# Fitting a minibinder to the aromatic face of a cold shock protein

A lone tryptophan lies on the surface of the target, a cold shock protein, beside a row of phenylalanines and a histidine. Proteins of this family use that face to hold single-stranded nucleic acids.

Target sequence: MATGTVKWFNAEKGFGFIEQDGGGPDVFAHYSNIAAQGFRELQEGQKVNFDIAQGQKGPTAENIVPA

Starting design, a helical minibinder of 87 residues: SEERVAMAKWIIDIDEIIYEEVGGDIEAFKTLLRAFVHYVAEKMDLSDEDYNYLESLIENVNNPRELYNKIRAFLEKLLEEAKKEAQ

This is the structural model for those sequences.
């Protein structure tokens, strides 16, 4: 379980970026990985918890929830 | 497939939005591109060679427009390949 802050999110295209707490690389956020009912969008400055899934080509964010 | 064509088109749109959001800030552009190309490589199932090429562009190109143009050219090539596979 990682934590971070949403840098920005484009609701029209369904993507954004998360800055990880404690350092580390920014992580791409796709709206389909937001674990919520209703609107799947994030807000700039929103605190989130998420899982880092280790893909073959690097980390991706999954199960993104408001903190 | 047509799904791959749609994904490639979406990826090209996202690349342009990222470039516009950073407003010429090369370090901001590189920071977001690193996260973005990880996602692209996974979703488009890029070869190690193609992924390494994208990483080398991000590391070595320091002009924002040049970096965008080179990334865009690569993504356009992915789109054309996806279209041929869909025929």
């Amino acid at each position: 379980m990682a934590t971070g802050t949403v840098k920005w999110f484009n609701a029209e295209k369904g993507f954004g970026f998360i800055e990880q707490d404690g350092g580390g690389p920014d992580v791409f956020a796709h709206y389909s990985n937001i674990a919520a009912q209703g609107f799947r969008e994030l807000q700039e400055g929103q605190k989130v918890n998420f899982d880092i899934a280790q893909g073959q080509k690097g980390p991706t964010a999954e199960n993104i929830v408001p903190a | 497939s047509e799904e791959r064509v749609a994904m490639a088109k979406w990826i090209i749109d996202i690349d342009e939005i990222i470039y516009e959001e950073v407003g010429g800030d090369i370090e901001a552009f590189k920071t977001l591109l690193r996260a973005f190309v990880h996602y692209v490589a996974e979703k488009m199932d890029l070869s190690d060679e193609d992924y390494n090429y994208l990483e080398s562009l991000i590391e070595n190109v320091n002009n924002p427009r040049e970096l965008y143009n080179k990334i865009r050219a690569f993504l356009e090539k992915l789109l054309e390949e996806a279209k041929k596979e869909a025929q």

All structures and changes in binding here come from computation, not experiment. Each variant carries mutations in the binder and is compared with the running best, initially the starting design.

## The central aromatic patch

Problem: Binder I18 touches target F17, and binder A35 nestles among target F17, D26, V27 and F28. What do I18V and A35D do together?

Solution: Predicted affinity decreases sharply, and no reliable complex emerges. Burying aspartate beside target D26 is a likely cause, though neither mutation is tested alone.

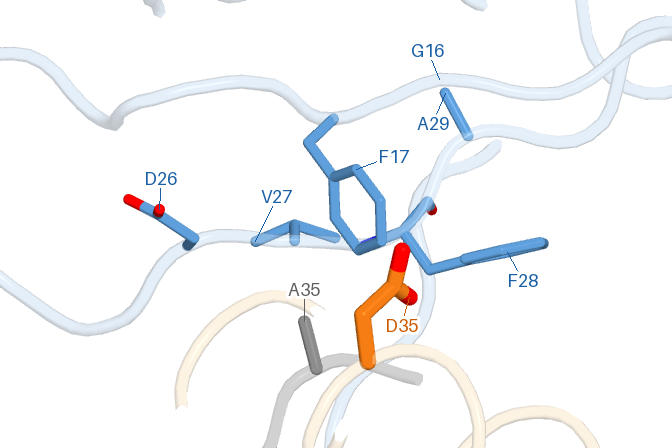
A35D overlaid on the earlier pose near target F17, D26 and F28, with the old side chain gray, the new one orange and target residues blue. Throughout, dashed lines are the polar contacts of just the one model drawn; some don't hold up in repeat predictions, and the text doesn't count them.

Problem: On helix 2, binder L32 rests against target W8 and F17. How does L32D fare?

Solution: It is predicted to bind more weakly. The aspartate keeps the F17 contact, forms a salt bridge with target K7 and hydrogen-bonds to W8, but sits near the negative target D26. Repulsion and lost helix 1 contacts with target K13 and F28 probably outweigh the new bonds.

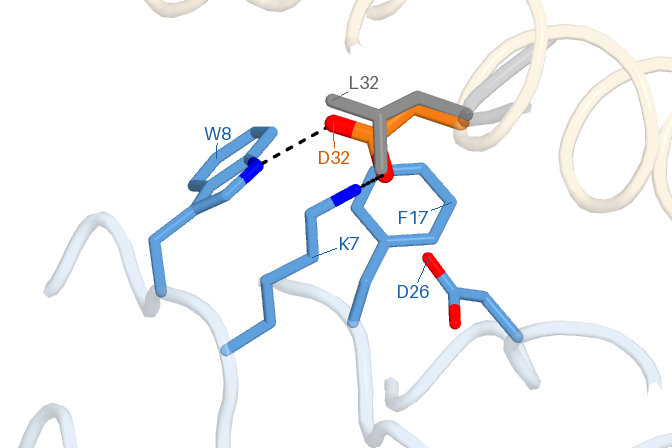
L32D beside target K7, W8, F17 and D26.

## The loop and the rim

Problem: Binder I14 contacts target K13, F15 and F28, while binder H38 meets the target loop at K57 and G58. What follows from I14M with H38E?

Solution: The pair is a poorer predicted binder. Its placement is too uncertain for contacts to explain why.

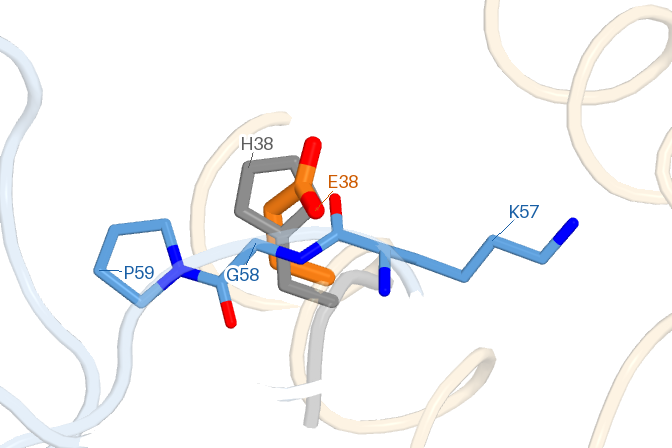
H38E beside target K57, G58 and P59.

Problem: What if only that histidine, lying against target K57 and G58, changes through H38N?

Solution: Predicted affinity increases, and H38N enters the running best. The asparagine touches just G58. A smaller side chain may suit this loop, although the contacts offer no clear explanation.

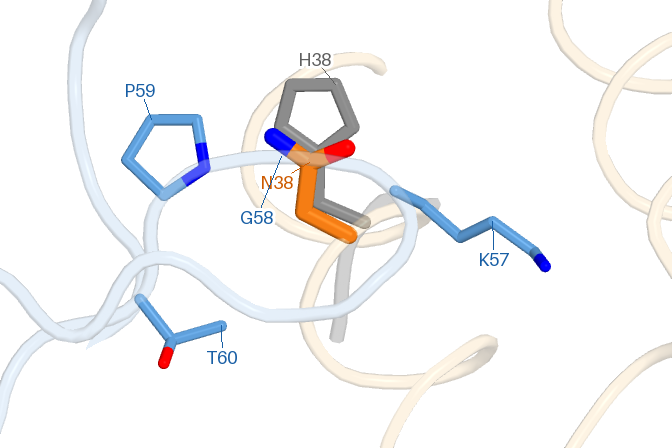
H38N along the target stretch from K57 to T60.

Problem: Binder E21 leans on target W8, and binder E42 grazes target G55. What happens when E21R and E42K reverse both charges?

Solution: Together they are predicted to boost binding, and both are carried forward. R21 stays against W8, while K42 packs against and hydrogen-bonds to target T60 and forms a salt bridge with target E62. Removing a negative charge near E62 may help, as may placing a cation by the tryptophan ring.

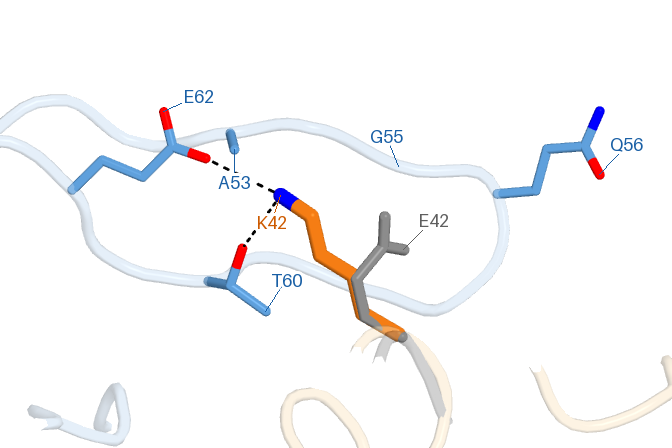
E42K near target G55, T60 and E62.

## Helix 1 and its neighbors

Problem: Binder W10 covers target F15, F28 and H30 and hydrogen-bonds to the target backbone at K13, while binder R21 meets target W8. What comes of W10G with R21F?

Solution: The predicted loss is large, with no dependable binding arrangement. Glycine removes the side chain and may loosen the helix, but R21F could also contribute.

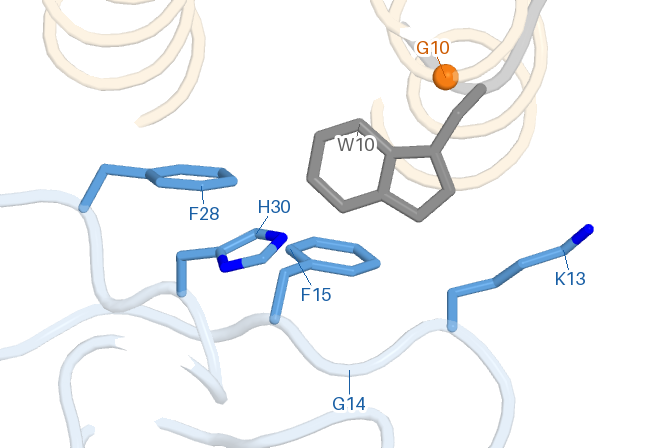
W10G overlaid on the earlier pose near target K13, F15, F28 and H30.

Problem: Binder W10 and I14, a helical turn apart, both contact target K13, F15 and F28. How do W10E and I14Y fare together?

Solution: This variant is predicted to bind more tightly and becomes the running best. E10 only brushes target H30, but Y14 spans F15, F28 and H30. Binder Y14 and Y39 both gain hydrogen bonds to H30, while K42 loses its hydrogen bond to target T60. The new ring seems to take over the tryptophan's role.

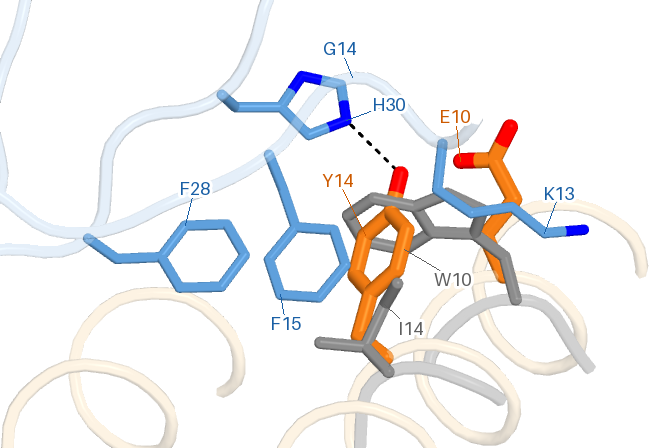
I14Y and W10E facing target K13, F15, F28 and H30.

Problem: Binder Y14 covers target F15, F28 and H30. Binder N38 now touches target G58 and P59, hydrogen-bonding to the latter's backbone. What do Y14L and N38Q do?

Solution: They are predicted to diminish binding greatly. L14 reaches only F15, and Q38 hydrogen-bonds to the target backbone at K57 and G58 instead. Lost aromatic coverage plausibly matters, although the longer glutamine may share responsibility.

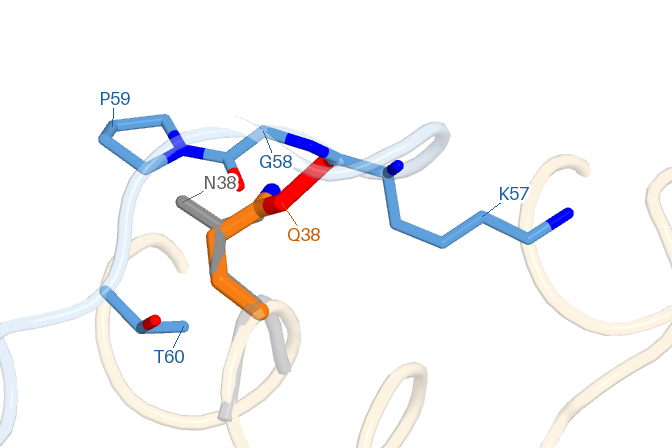
N38Q beside target K57, G58, P59 and T60.

## Around the target's histidine and tryptophan

Problem: On helix 2, binder Y39 lies against target F28 and H30 and hydrogen-bonds to the histidine. What is the effect of Y39M?

Solution: Predicted affinity decreases. Methionine keeps F28 but misses H30, and binder F36 loses contact with target F17. A flexible chain probably fills this space less well than a broad ring.

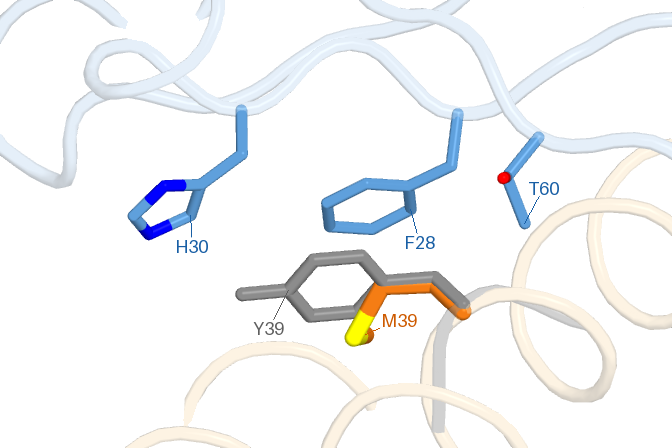
Y39M near target F28, H30 and T60.

Problem: Binder Y39 contacts target F28 and H30, and Y51 on helix 3 touches target K57. What about Y39L with Y51L?

Solution: The result is a much poorer predicted binder that cannot be placed reliably. Leucine lacks tyrosine's reach and flat face, which could matter at either position.

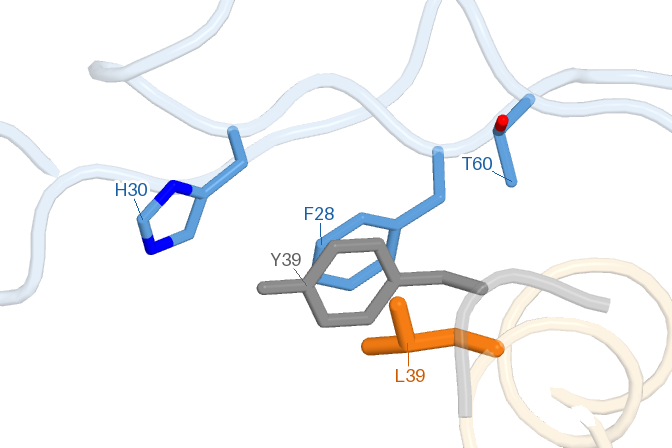
Y39L near target F28, H30 and T60.

Problem: Binder R21 sits against target W8, and binder T31 against target D26. How does the design respond to R21P and T31E?

Solution: It is predicted to bind far more weakly, with no trustworthy pose. Proline may disrupt helix 1, and glutamate may repel D26.

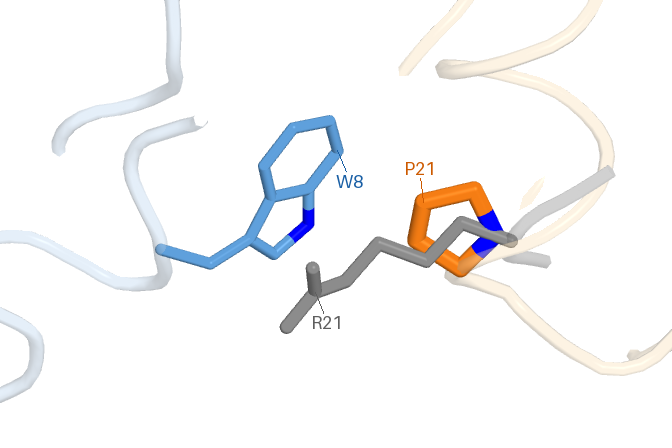
R21P overlaid on the earlier pose beside target W8.

Problem: Binder E10 skims target H30, while binder Y14 hydrogen-bonds to it and covers target F15 and F28. What do E10D and Y14F change?

Solution: Predicted affinity holds about level, and the running best stays. F14 contacts target K13, F15, F28 and H30, and D10 has no lasting contact. The hydrogen bonds to H30 from binder positions 14 and 39 both vanish, suggesting that ring packing matters more.

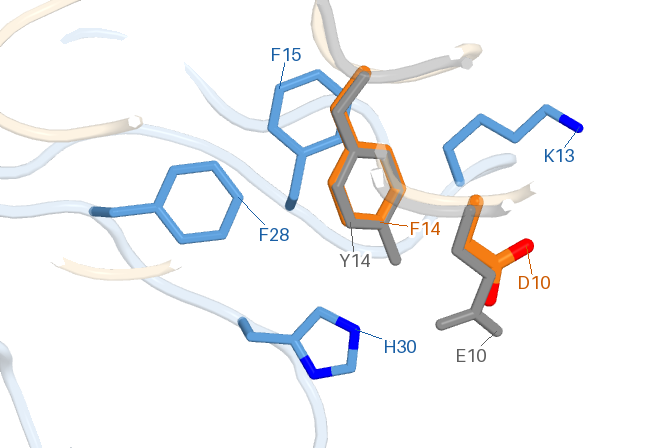
Y14F and E10D facing target K13, F15, F28 and H30.

Problem: Binder L32 lies across target W8 and F17. What does a ring do here, in L32F?

Solution: Predicted binding is essentially unchanged, so leucine remains. Phenylalanine keeps both contacts and adds target K7, while binder I18 reaches W8. Either hydrophobic side chain appears to cover this patch adequately.

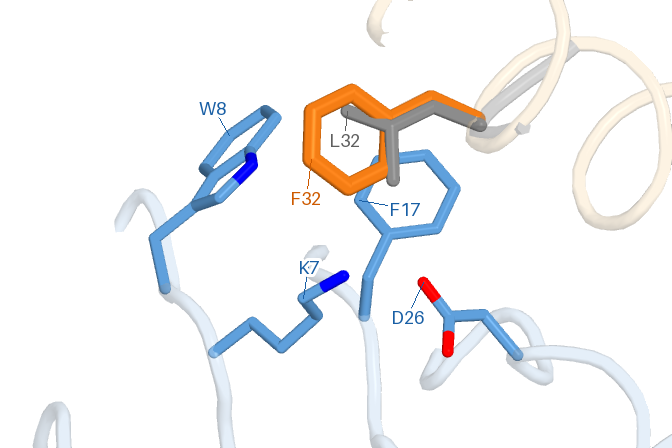
L32F beside target K7, W8, F17 and D26.

Problem: What happens when Y39V replaces the binder ring that meets target F28 and H30?

Solution: A large predicted loss follows. Valine touches only F28, and binder K42 no longer packs against target T60. Valine's short reach and poor fit to helices may explain why it costs more than methionine.

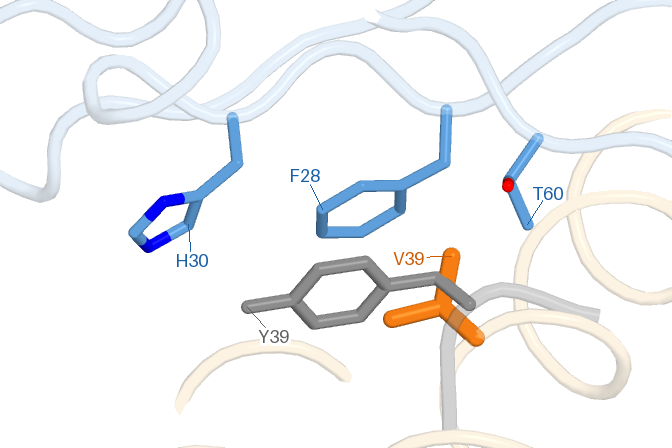
Y39V near target F28, H30 and T60.

## From the center to the edges

Problem: Binder A35 is enclosed by target F17, D26, V27 and F28. How does A35R fare next to that acidic residue?

Solution: Predicted affinity decreases steeply, and no convincing complex forms. Any attraction to D26 is probably overwhelmed by arginine's bulk in a space suited to a methyl group.

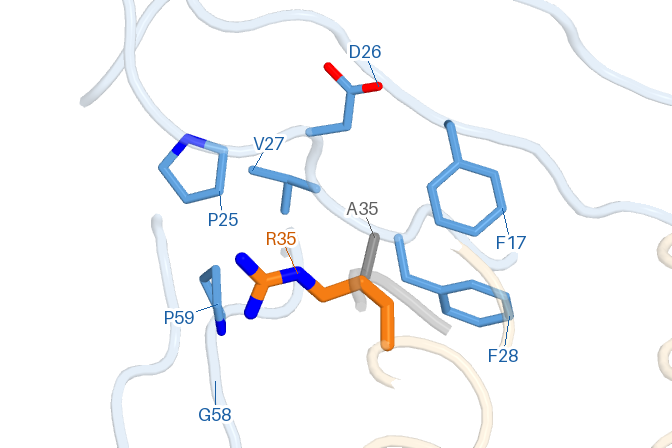
A35R among target F17, D26, V27, F28 and P59.

Problem: Binder I18 now touches target F15 and F17, and binder R21 touches target W8. What results from I18Y with R21H?

Solution: The pair is predicted to diminish binding severely, leaving the pose uncertain. Tyrosine may crowd the phenylalanines, but its effect cannot be separated from that of R21H.

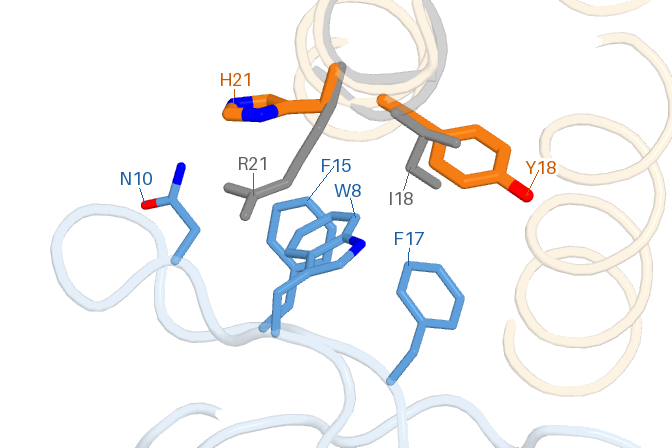
R21H and I18Y overlaid on the earlier pose near target W8, N10, F15 and F17.

Problem: Binder I18 meets target F15 and F17, while binder K42 rests on target T60 and pairs with target E62. What do I18V and K42N do?

Solution: Predicted affinity barely moves, and neither mutation is kept. V18 retains both contacts. N42 stays on T60 and trades the salt bridge for a hydrogen bond to the target backbone at K57, while binder N38 loses its bond to target P59. The salt bridge thus seems replaceable, and the tolerance of valine points to A35D as the main liability in the first variant.

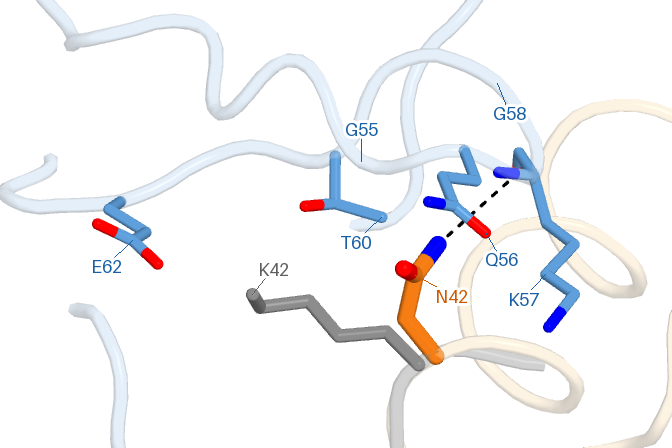
K42N near target K57, T60 and E62.

## The whole interface

The overall best design carries W10E, I14Y, E21R, H38N and E42K, and is predicted to bind far more tightly than the start.

Final sequence: SEERVAMAKEIIDYDEIIYERVGGDIEAFKTLLRAFVNYVAKKMDLSDEDYNYLESLIENVNNPRELYNKIRAFLEKLLEEAKKEAQ

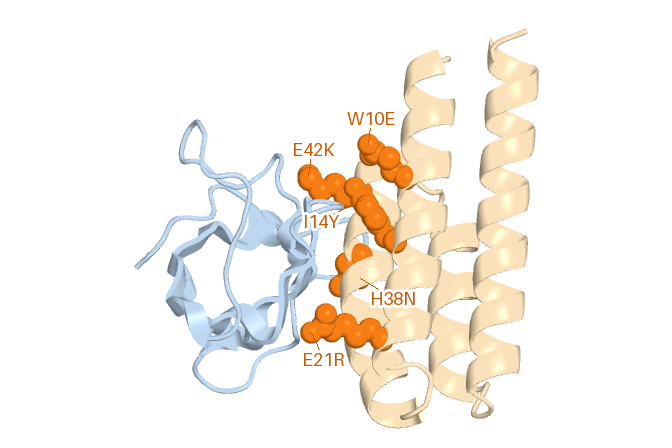
The final complex, with the target pale blue, the binder pale orange and side chains that differ from the start as orange spheres.

The predictions favor a hydrophobic cover for the target's aromatic face. Binder positions 14 and 39 do best with rings against target F28 and H30, and either tyrosine or phenylalanine appears to serve at 14. Position 35 favors a small alanine, position 32 leucine or phenylalanine, and position 18 isoleucine or apparently valine.

At the rim, the predictions prefer asparagine at binder position 38, and arginine at 21 with lysine at 42 over a pair of glutamates. They argue against charge or bulk at 35, an acid at 32 and nonaromatic replacements at 39. Less certainly, because these mutations come in pairs, they also disfavor leucine at 14, a large ring at 18, an acid at 31, and glycine or proline within helix 1.